User: The target is a DUF192 domain-containing protein from Paenibacillaceae, possibly just one domain of it. Its site is a largely aromatic surface of helices and loops, and the binder is a 94-residue minibinder.

Target: MMLINRKTGKVLANDVRMARTFWSRFRGLMFTSEFRTGTALHIQPCQSIHTFFMRYSIDVLYLDSNLRVIAVEENVKPGKFGRIHSKASSVIELPIGKVYETKTEIGQEVQFHIHQI

Starting binder: MSEKARIRKLRFKDRNGNDSVLLVIIRGGEYYLAILPEDKAEAIIEKKPEDLLKYATRAESKEELIDALRELLKLEEIPEDLKEKIREVIKELE

Backbone model:
């Protein structure tokens, strides 16, 4: 599954992982040593993040139910917790720099593309 | 909290030496898990404990919460004194 910025046409991720179970939503990317290039984590439902027990920095997109970016946090370092975004229904966690590389901004929409049949 | 809520604060130091808490919250038959810096958790508890839930992940069942606590016990990154406290909470929930 790919994630694309609909406004800029740029690819945010080629391999989107889903966190929808309790453990996966709580764990997020904790206890991992690296965030593989081209990967993203989609956490749903989610209104805030923490980077506790993480070993690397990340970029974060907060999305409403229409997949519109309502907030962006770049270069979130380990051992932090984010603000509550009450309008968010989900979060995308990305390798550091992807928000800048794709020119992703508040108000833009993202789109999932399924690589099946 | 206006309803009978149970909050278990499991204090620990992380590898960076920061004082943190693992929060196990039970309210209205719902189960929650959170990690916060200790000073932030204490400030929220003093002012408006309900706001802790904004930082928590909600479990669909007691069994999901117990399973997550058991996953934490498997991790080398978790200090042994925190693991002992986690085991105590698991016993209380079972």
């Amino acid at each position: 599954m790919m994630l694309i910025n609909r406004k800029t046409g740029k690819v945010l991720a080629n391999d989107v992982r889903m966190a929808r179970t309790f453990w996966s939503r709580f764990r997020g990317l904790m206890f991992t040593s690296e965030f593989r290039t081209g990967t993203a984590l989609h956490i749903q439902p989610c209104q805030s993040i923490h980077t506790f027990f993480m070993r690397y920095s990340i970029d974060v997109l907060y999305l409403d139910s229409n997949l519109r970016v309502i907030a962006v946090e770049e270069n979130v370092k380990p051992g932090k917790f984010g603000r509550i975004h009450s309008k968010a229904s989900s979060v995308i966690e990305l390798p550091i720099g992807k928000v800048y590389e794709t020119k992703t901004e508040i108000g833009q929409e993202v789109q999932f593309h399924i690589h099946q049949i | 909290m206006s309803e009978k809520a149970r909050i278990r604060k499991l204090r620990f130091k992380d590898r960076n030496g920061n004082d943190s808490v693992l929060l196990v919250i039970i309210r209205g038959g719902e189960y929650y898990l959170a990690i916060l810096p200790e000073d932030k958790a204490e400030a929220i508890i003093e002012k408006k404990p309900e706001d802790l839930l904004k930082y928590a992940t909600r479990a669909e069942s007691k069994e999901e919460l117990i399973d997550a606590l058991r996953e934490l016990l498997k991790l080398e990154e978790i200090p042994e004194d925190l693991k002992e406290k986690i085991r105590e909470v698991i016993k209380e929930l079972e």

Advisor: Every structure and binding outcome here is a prediction, with no measured affinity behind it. The site includes target F22, W23, R25 and F26 in helices, and F31, F52, F53, F81 and I84 in loops. Each step changes the binder's baseline, the best design so far.

User: Binder D14 grazes target F52, R58 hydrogen-bonds through its backbone to target R25, and E64 rests on target F22. Say what D14N+R58I+E64L does to the interaction.

Advisor: It loosens the predicted interaction, so the baseline stays. N14 grazes target F52 and G79, I58 keeps the backbone bond, and binder E77 gains a salt bridge to target R55. L64 only brushes F22, which may be part of the cost.

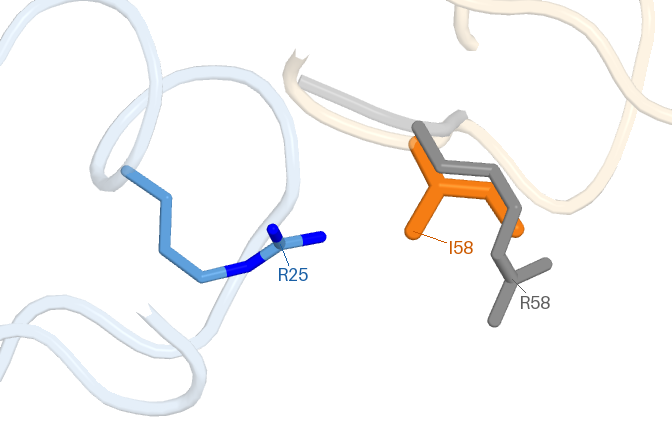
R58I beside target R25, with the old side chain gray, the new one orange and target residues blue. Only one of the repeated predictions is pictured each time, with dashes for its possible hydrogen bonds; the text counts only contacts that most of the models share.

User: Binder L33 lies against target F22 and F26, K40 against F81, and E64 against F22. Does L33V+K40R+E64K weaken or strengthen the association?

Advisor: It greatly weakens it in the prediction and is dropped. No reliable complex emerges. Valine may be too short to reach both rings, though the charge reversal at 64 could also matter.

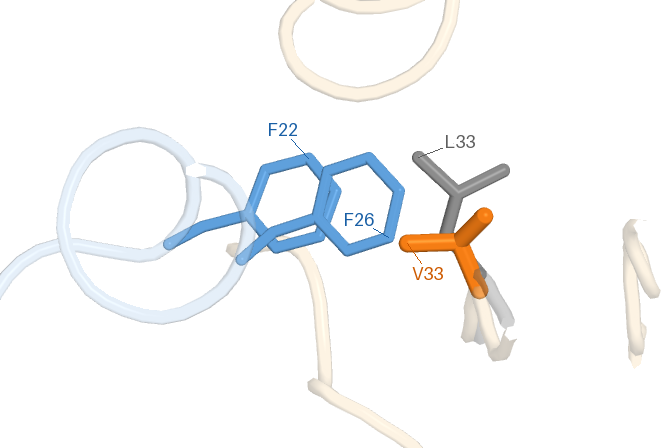
L33V with target F22 and F26.

User: Binder K54 touches target I84, and A68 touches target F22 and W23. Determine whether binding rises after K54R+A68G.

Advisor: Yes, predicted binding rises, and this becomes the baseline. R54 keeps I84 and adds a backbone hydrogen bond to target S48, while G68 only skims its two rings. Losing a methyl may let the binder settle closer, but neither change is tested alone.

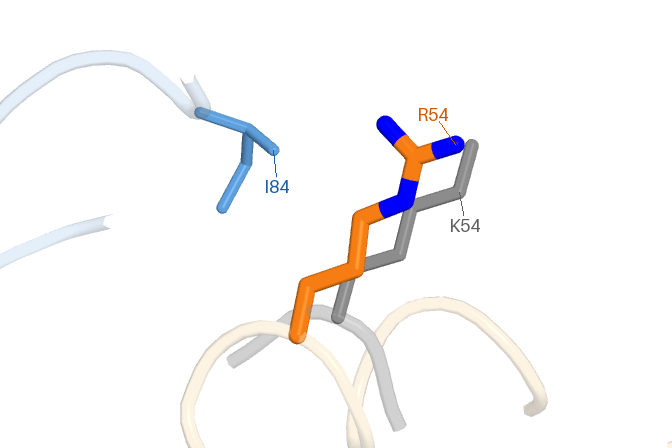
K54R with target I84.

User: Binder K40 meets target F81, and L65 meets target F22. What is the expected affinity change for K40L+L65Y?

Advisor: None to speak of is expected, and the baseline stands. Y65 still meets F22, while L40 has no consistent partner. Position 65 seems to have room for a ring.

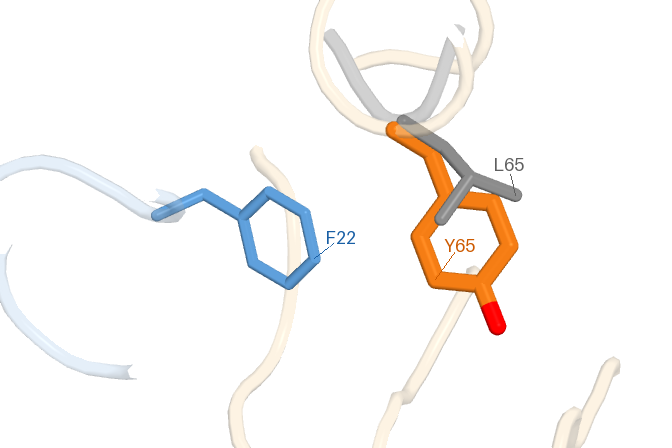
L65Y with target F22.

User: Binder E64 and L65 both contact target F22, and E71 contacts target W23. Say what E64R+L65D+E71L does to the interaction.

Advisor: It sharply loosens the modelled interaction and is discarded. The binder finds no dependable placement. One suspect is aspartate at 65, since burying a charge beside a phenyl ring is costly.

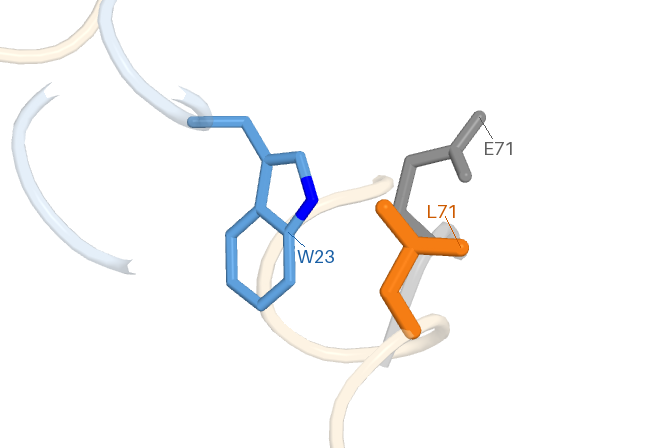
E71L with target W23.

User: Binder L36 touches target F81, Y55 covers F81 and I84, and E64 touches F22. Does L36I+Y55D+E64P weaken or strengthen the association?

Advisor: It weakens the predicted association, so the baseline holds. I36 and P64 keep their partners, and binder D51 picks up I84. D55 retains I84 and hydrogen-bonds to target S48, but leaves F81. That loss, or proline straining a helix, may outweigh the new bond.

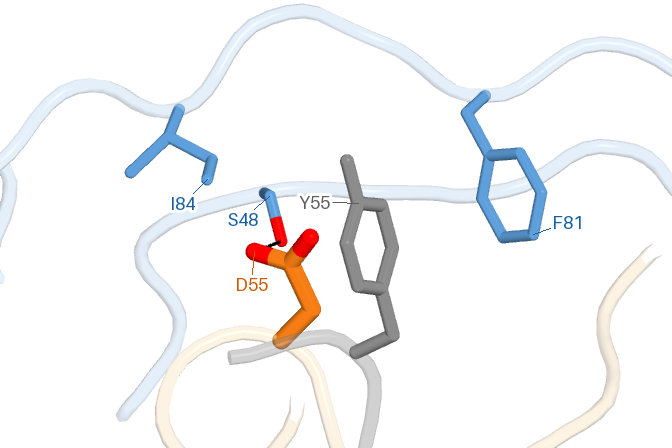
Y55D with target S48, F81 and I84.

User: Binder L33 sits against target F22 and F26, I35 against F26 and F53, and L65 against F22. Determine whether binding rises after L33M+I35L+L65Q.

Advisor: No, computed binding stays about flat, and the baseline remains. M33 keeps both rings, L35 adds target M30, and Q65 only grazes F22. The strand positions appear to accept similar hydrophobic side chains, though gains and losses could cancel.

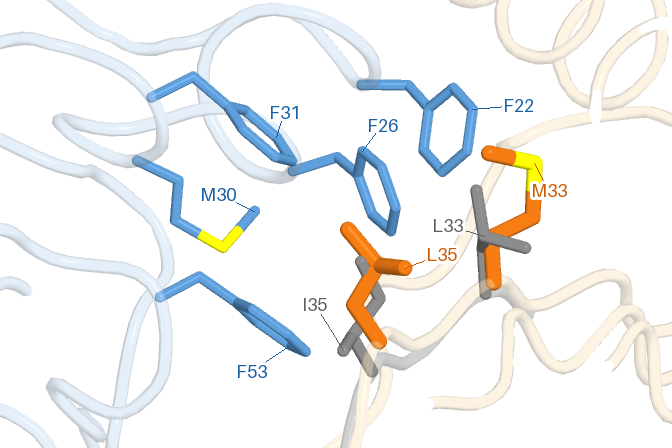
I35L+L33M with target F22, F26, M30, F31 and F53.

User: Binder Y55 contacts target F81 and I84, and A59 contacts F22. Binder E77 touches target F31 and forms a salt bridge with target R55. What is the expected affinity change for Y55R+A59R+E77I?

Advisor: A large predicted decrease, so it is set aside. With no trustworthy complex, the cause is uncertain. Arginine at 59 might crowd F22, and isoleucine at 77 cannot form the salt bridge.

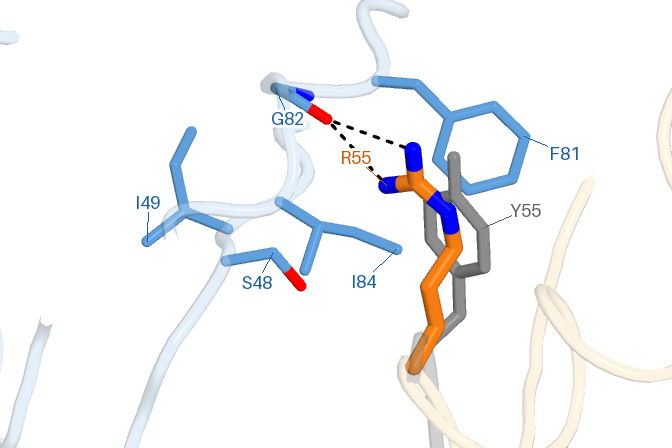
Y55R with target S48, I49, F81, G82 and I84.

User: Binder V21 has no regular target contact, I35 touches target F26 and F53, and Y55 touches F81 and I84. Say what V21A+I35M+Y55R does to the interaction.

Advisor: It greatly tightens the predicted interaction, and all three changes enter the baseline. A21 still has no regular partner, M35 keeps both rings, and binder R54 loses its S48 bond. Binder R55 retains F81 and I84 and hydrogen-bonds to the backbone of target G82.

Arginine plausibly suits this loop by pairing a long nonpolar stem with a hydrogen-bonding tip, though the credit is shared. Y55R alone therefore seems unlikely to explain the previous step.

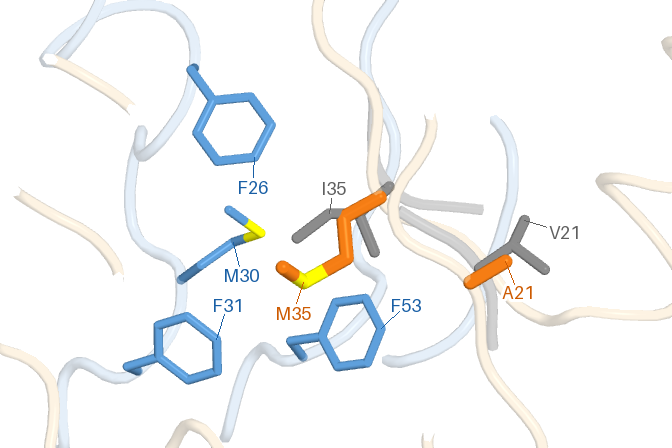
I35M+V21A with target F26, M30, F31 and F53.

User: Binder R15 sits near the like charge of target R55, L33 touches target F22 and F26, and L75 touches W23 and F31. Does R15N+L33M+L75F weaken or strengthen the association?

Advisor: It does neither in the prediction, leaving the baseline in place. N15 removes the charge and brushes target F53, which binder I78 also reaches. M33 keeps its partners, and F75 adds target R27. The contacts don't explain why these apparent gains bring nothing.

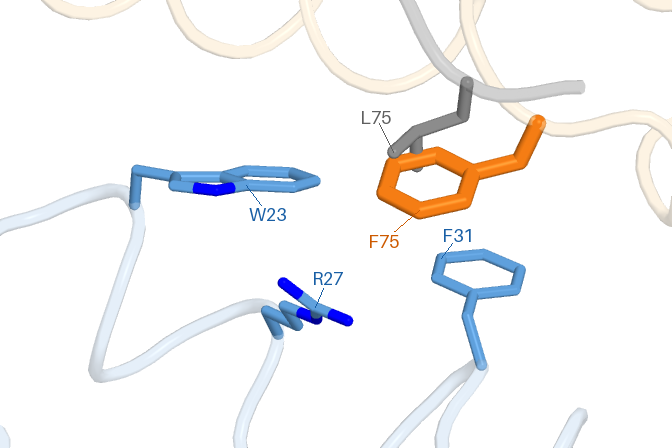
L75F with target W23, R27 and F31.

User: Binder M35 meets target F26 and F53, and K40 meets F81. Binder R55 touches target F81 and I84 and bonds to G82. Determine whether binding rises after M35L+K40N+R55S.

Advisor: No, predicted binding falls, and the baseline is kept. L35 adds target M30, N40 only skims F81, and binder I44 gains F81 while I78 loses F31. S55 keeps F81 alone, so serine is probably too short to span this loop.

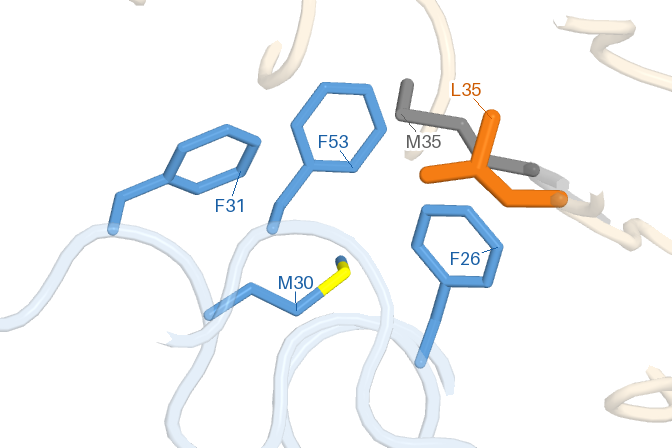
M35L with target F26, M30, F31 and F53.

User: Binder M35 rests on target F26 and F53, A59 on F22, and E71 on W23. What is the expected affinity change for M35I+A59P+E71N?

Advisor: A decrease is expected, so nothing carries forward. All three keep their partners, I35 adds target M30, and binder I44 gains F81, but L65 loses F22. Proline may distort the strand beside F22, or methionine may simply fit better at 35.

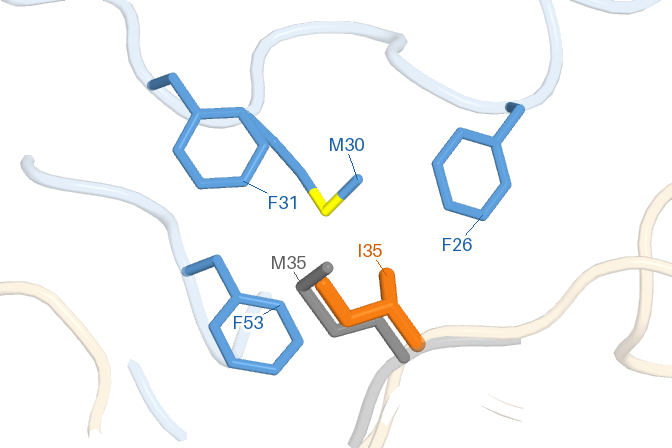
M35I with target F26, M30, F31 and F53.

User: Binder L33 contacts target F22 and F26, A34 brushes F26, and G68 brushes F22 and W23. Say what L33V+A34W+G68W does to the interaction.

Advisor: It drastically loosens the modelled interaction and is dropped. No credible binding arrangement appears. Two tryptophans probably overfill spaces that held tiny residues, although L33V also features in an earlier large loss.

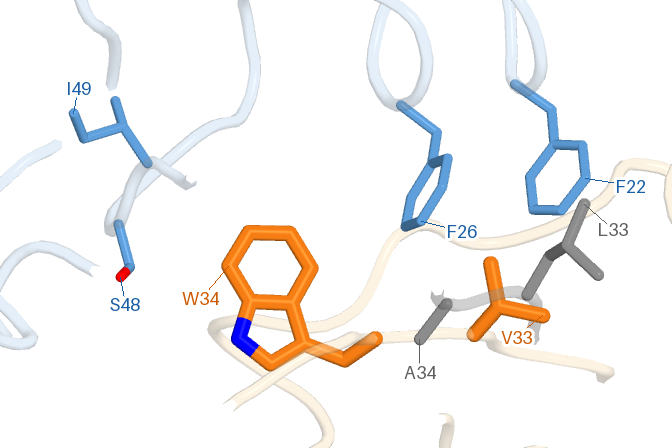
L33V+A34W with target F22, F26, S48 and I49.

User: Binder R54 lies against target I84, and E71 against target W23. Does R54L+E71M weaken or strengthen the association?

Advisor: Neither, by prediction, so the baseline continues. Both keep their partners, and L54 makes the backbone bond to target S48. Binder I44 gains F81 while I78 loses F31. The original charges at 54 and 71 seem dispensable, at least as a pair.

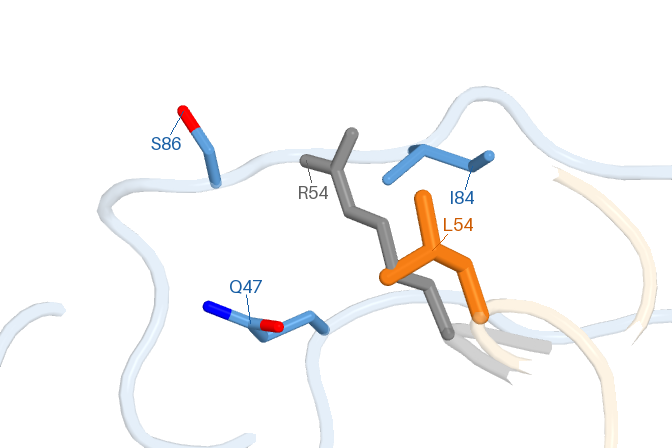
R54L with target Q47, I84 and S86.

User: From those same contacts, binder R54 on target I84 and E71 on target W23, determine whether binding rises after R54M+E71F.

Advisor: No, computed binding falls, and the baseline stays. M54 touches I84 and bonds to S48 as leucine does, and F71 still meets W23. These contacts don't account for the drop, though a rigid ring may fit less easily beside W23.

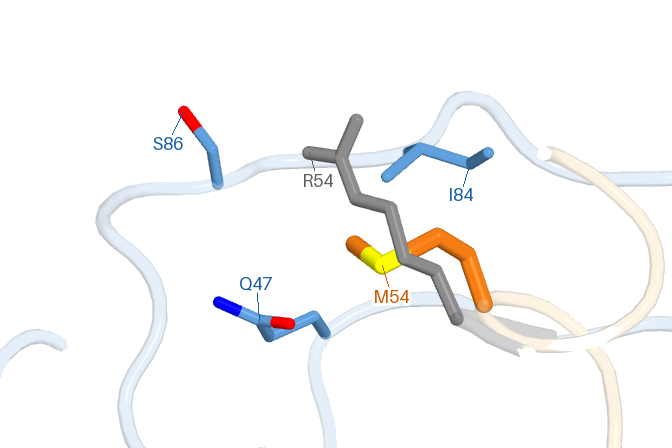
R54M with target Q47, I84 and S86.

User: Binder S20 touches target F53, A34 grazes F26, and the R58 backbone bonds to target R25. What is the expected affinity change for S20Q+A34L+R58K?

Advisor: A predicted increase, making this the baseline. Q20 keeps F53, L34 grazes target F26 and H50, and K58 keeps the backbone bond. Binder R54 regains its S48 bond and R15 no longer sits near target R55, while binder F12 loses F53 and K40 loses F81. A subtle reseating may explain the gain, with no single change isolated.

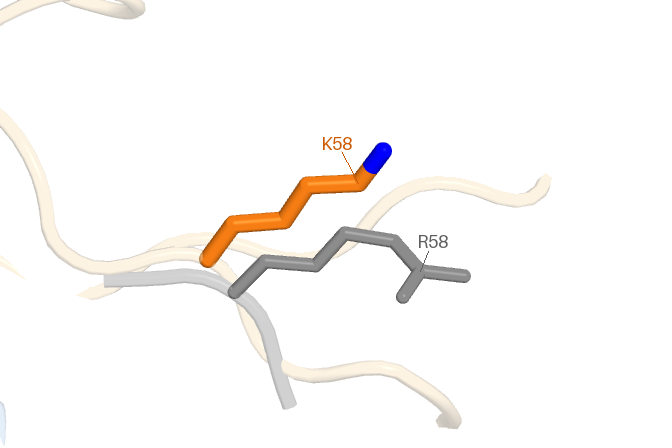
R58K, with no target residue close enough to be drawn.

User: Binder L33 touches target F22 and F26, and L36 touches F52 and F81. Binder R55 spans target F81 and I84 and bonds to G82. Say what L33Y+L36M+R55E does to the interaction.

Advisor: It severely loosens the predicted interaction and is not kept. No convincing complex forms. Glutamate cannot donate arginine's hydrogen bond to G82, and tyrosine may be too bulky at 33.

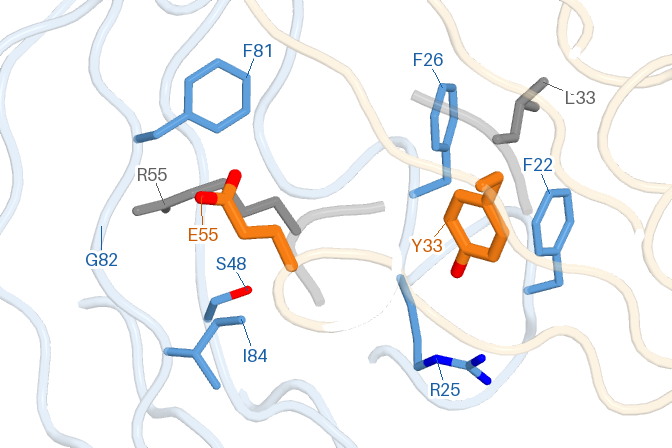
L33Y+R55E with target F22, R25, F26, S48, F81, G82 and I84.

User: Which design comes out best?

Advisor: The one carrying S20Q+V21A+A34L+I35M+K54R+Y55R+R58K+A68G. It is predicted to bind far better than the start, with a confidently modelled interface.

Its sequence: MSEKARIRKLRFKDRNGNDQALLVIIRGGEYYLLMLPEDKAEAIIEKKPEDLLRRATKAESKEELIDGLRELLKLEEIPEDLKEKIREVIKELE

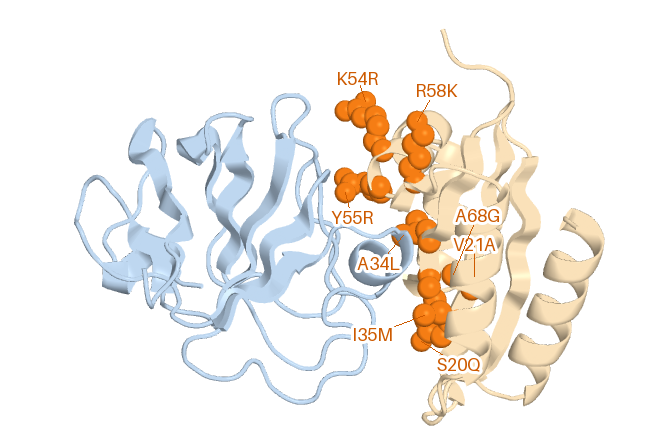
The whole final complex, with the target pale blue, the binder pale orange and side chains that differ from the start as orange spheres.

User: What does this target want from a binder?

Advisor: The predictions favor hydrophobic cover for its rings. On the binder, that means leucine or methionine at 33 for target F22 and F26, methionine at 35 for F26, M30, F31 and F53, and leucine at 36 for F52 and F81. Binder T57, A59, E64, L65, E71, L72, L75 and E77 cover more of the patch formed by target F22, W23, F26 and F31.

They also favor arginine at binder 55, lying along target F81 and I84 and bonding to G82, and small residues at 59 and 68. Binder 54 and 58 bond through their backbones to target S48 and R25, which leaves some choice of side chain.

Predicted losses accompany short or acidic residues at 55, valine or tyrosine at 33, tryptophan at 34 and 68, arginine at 59, aspartate at 65, and proline at 59 or 64. Each comes with other changes, so these are cautions rather than isolated effects.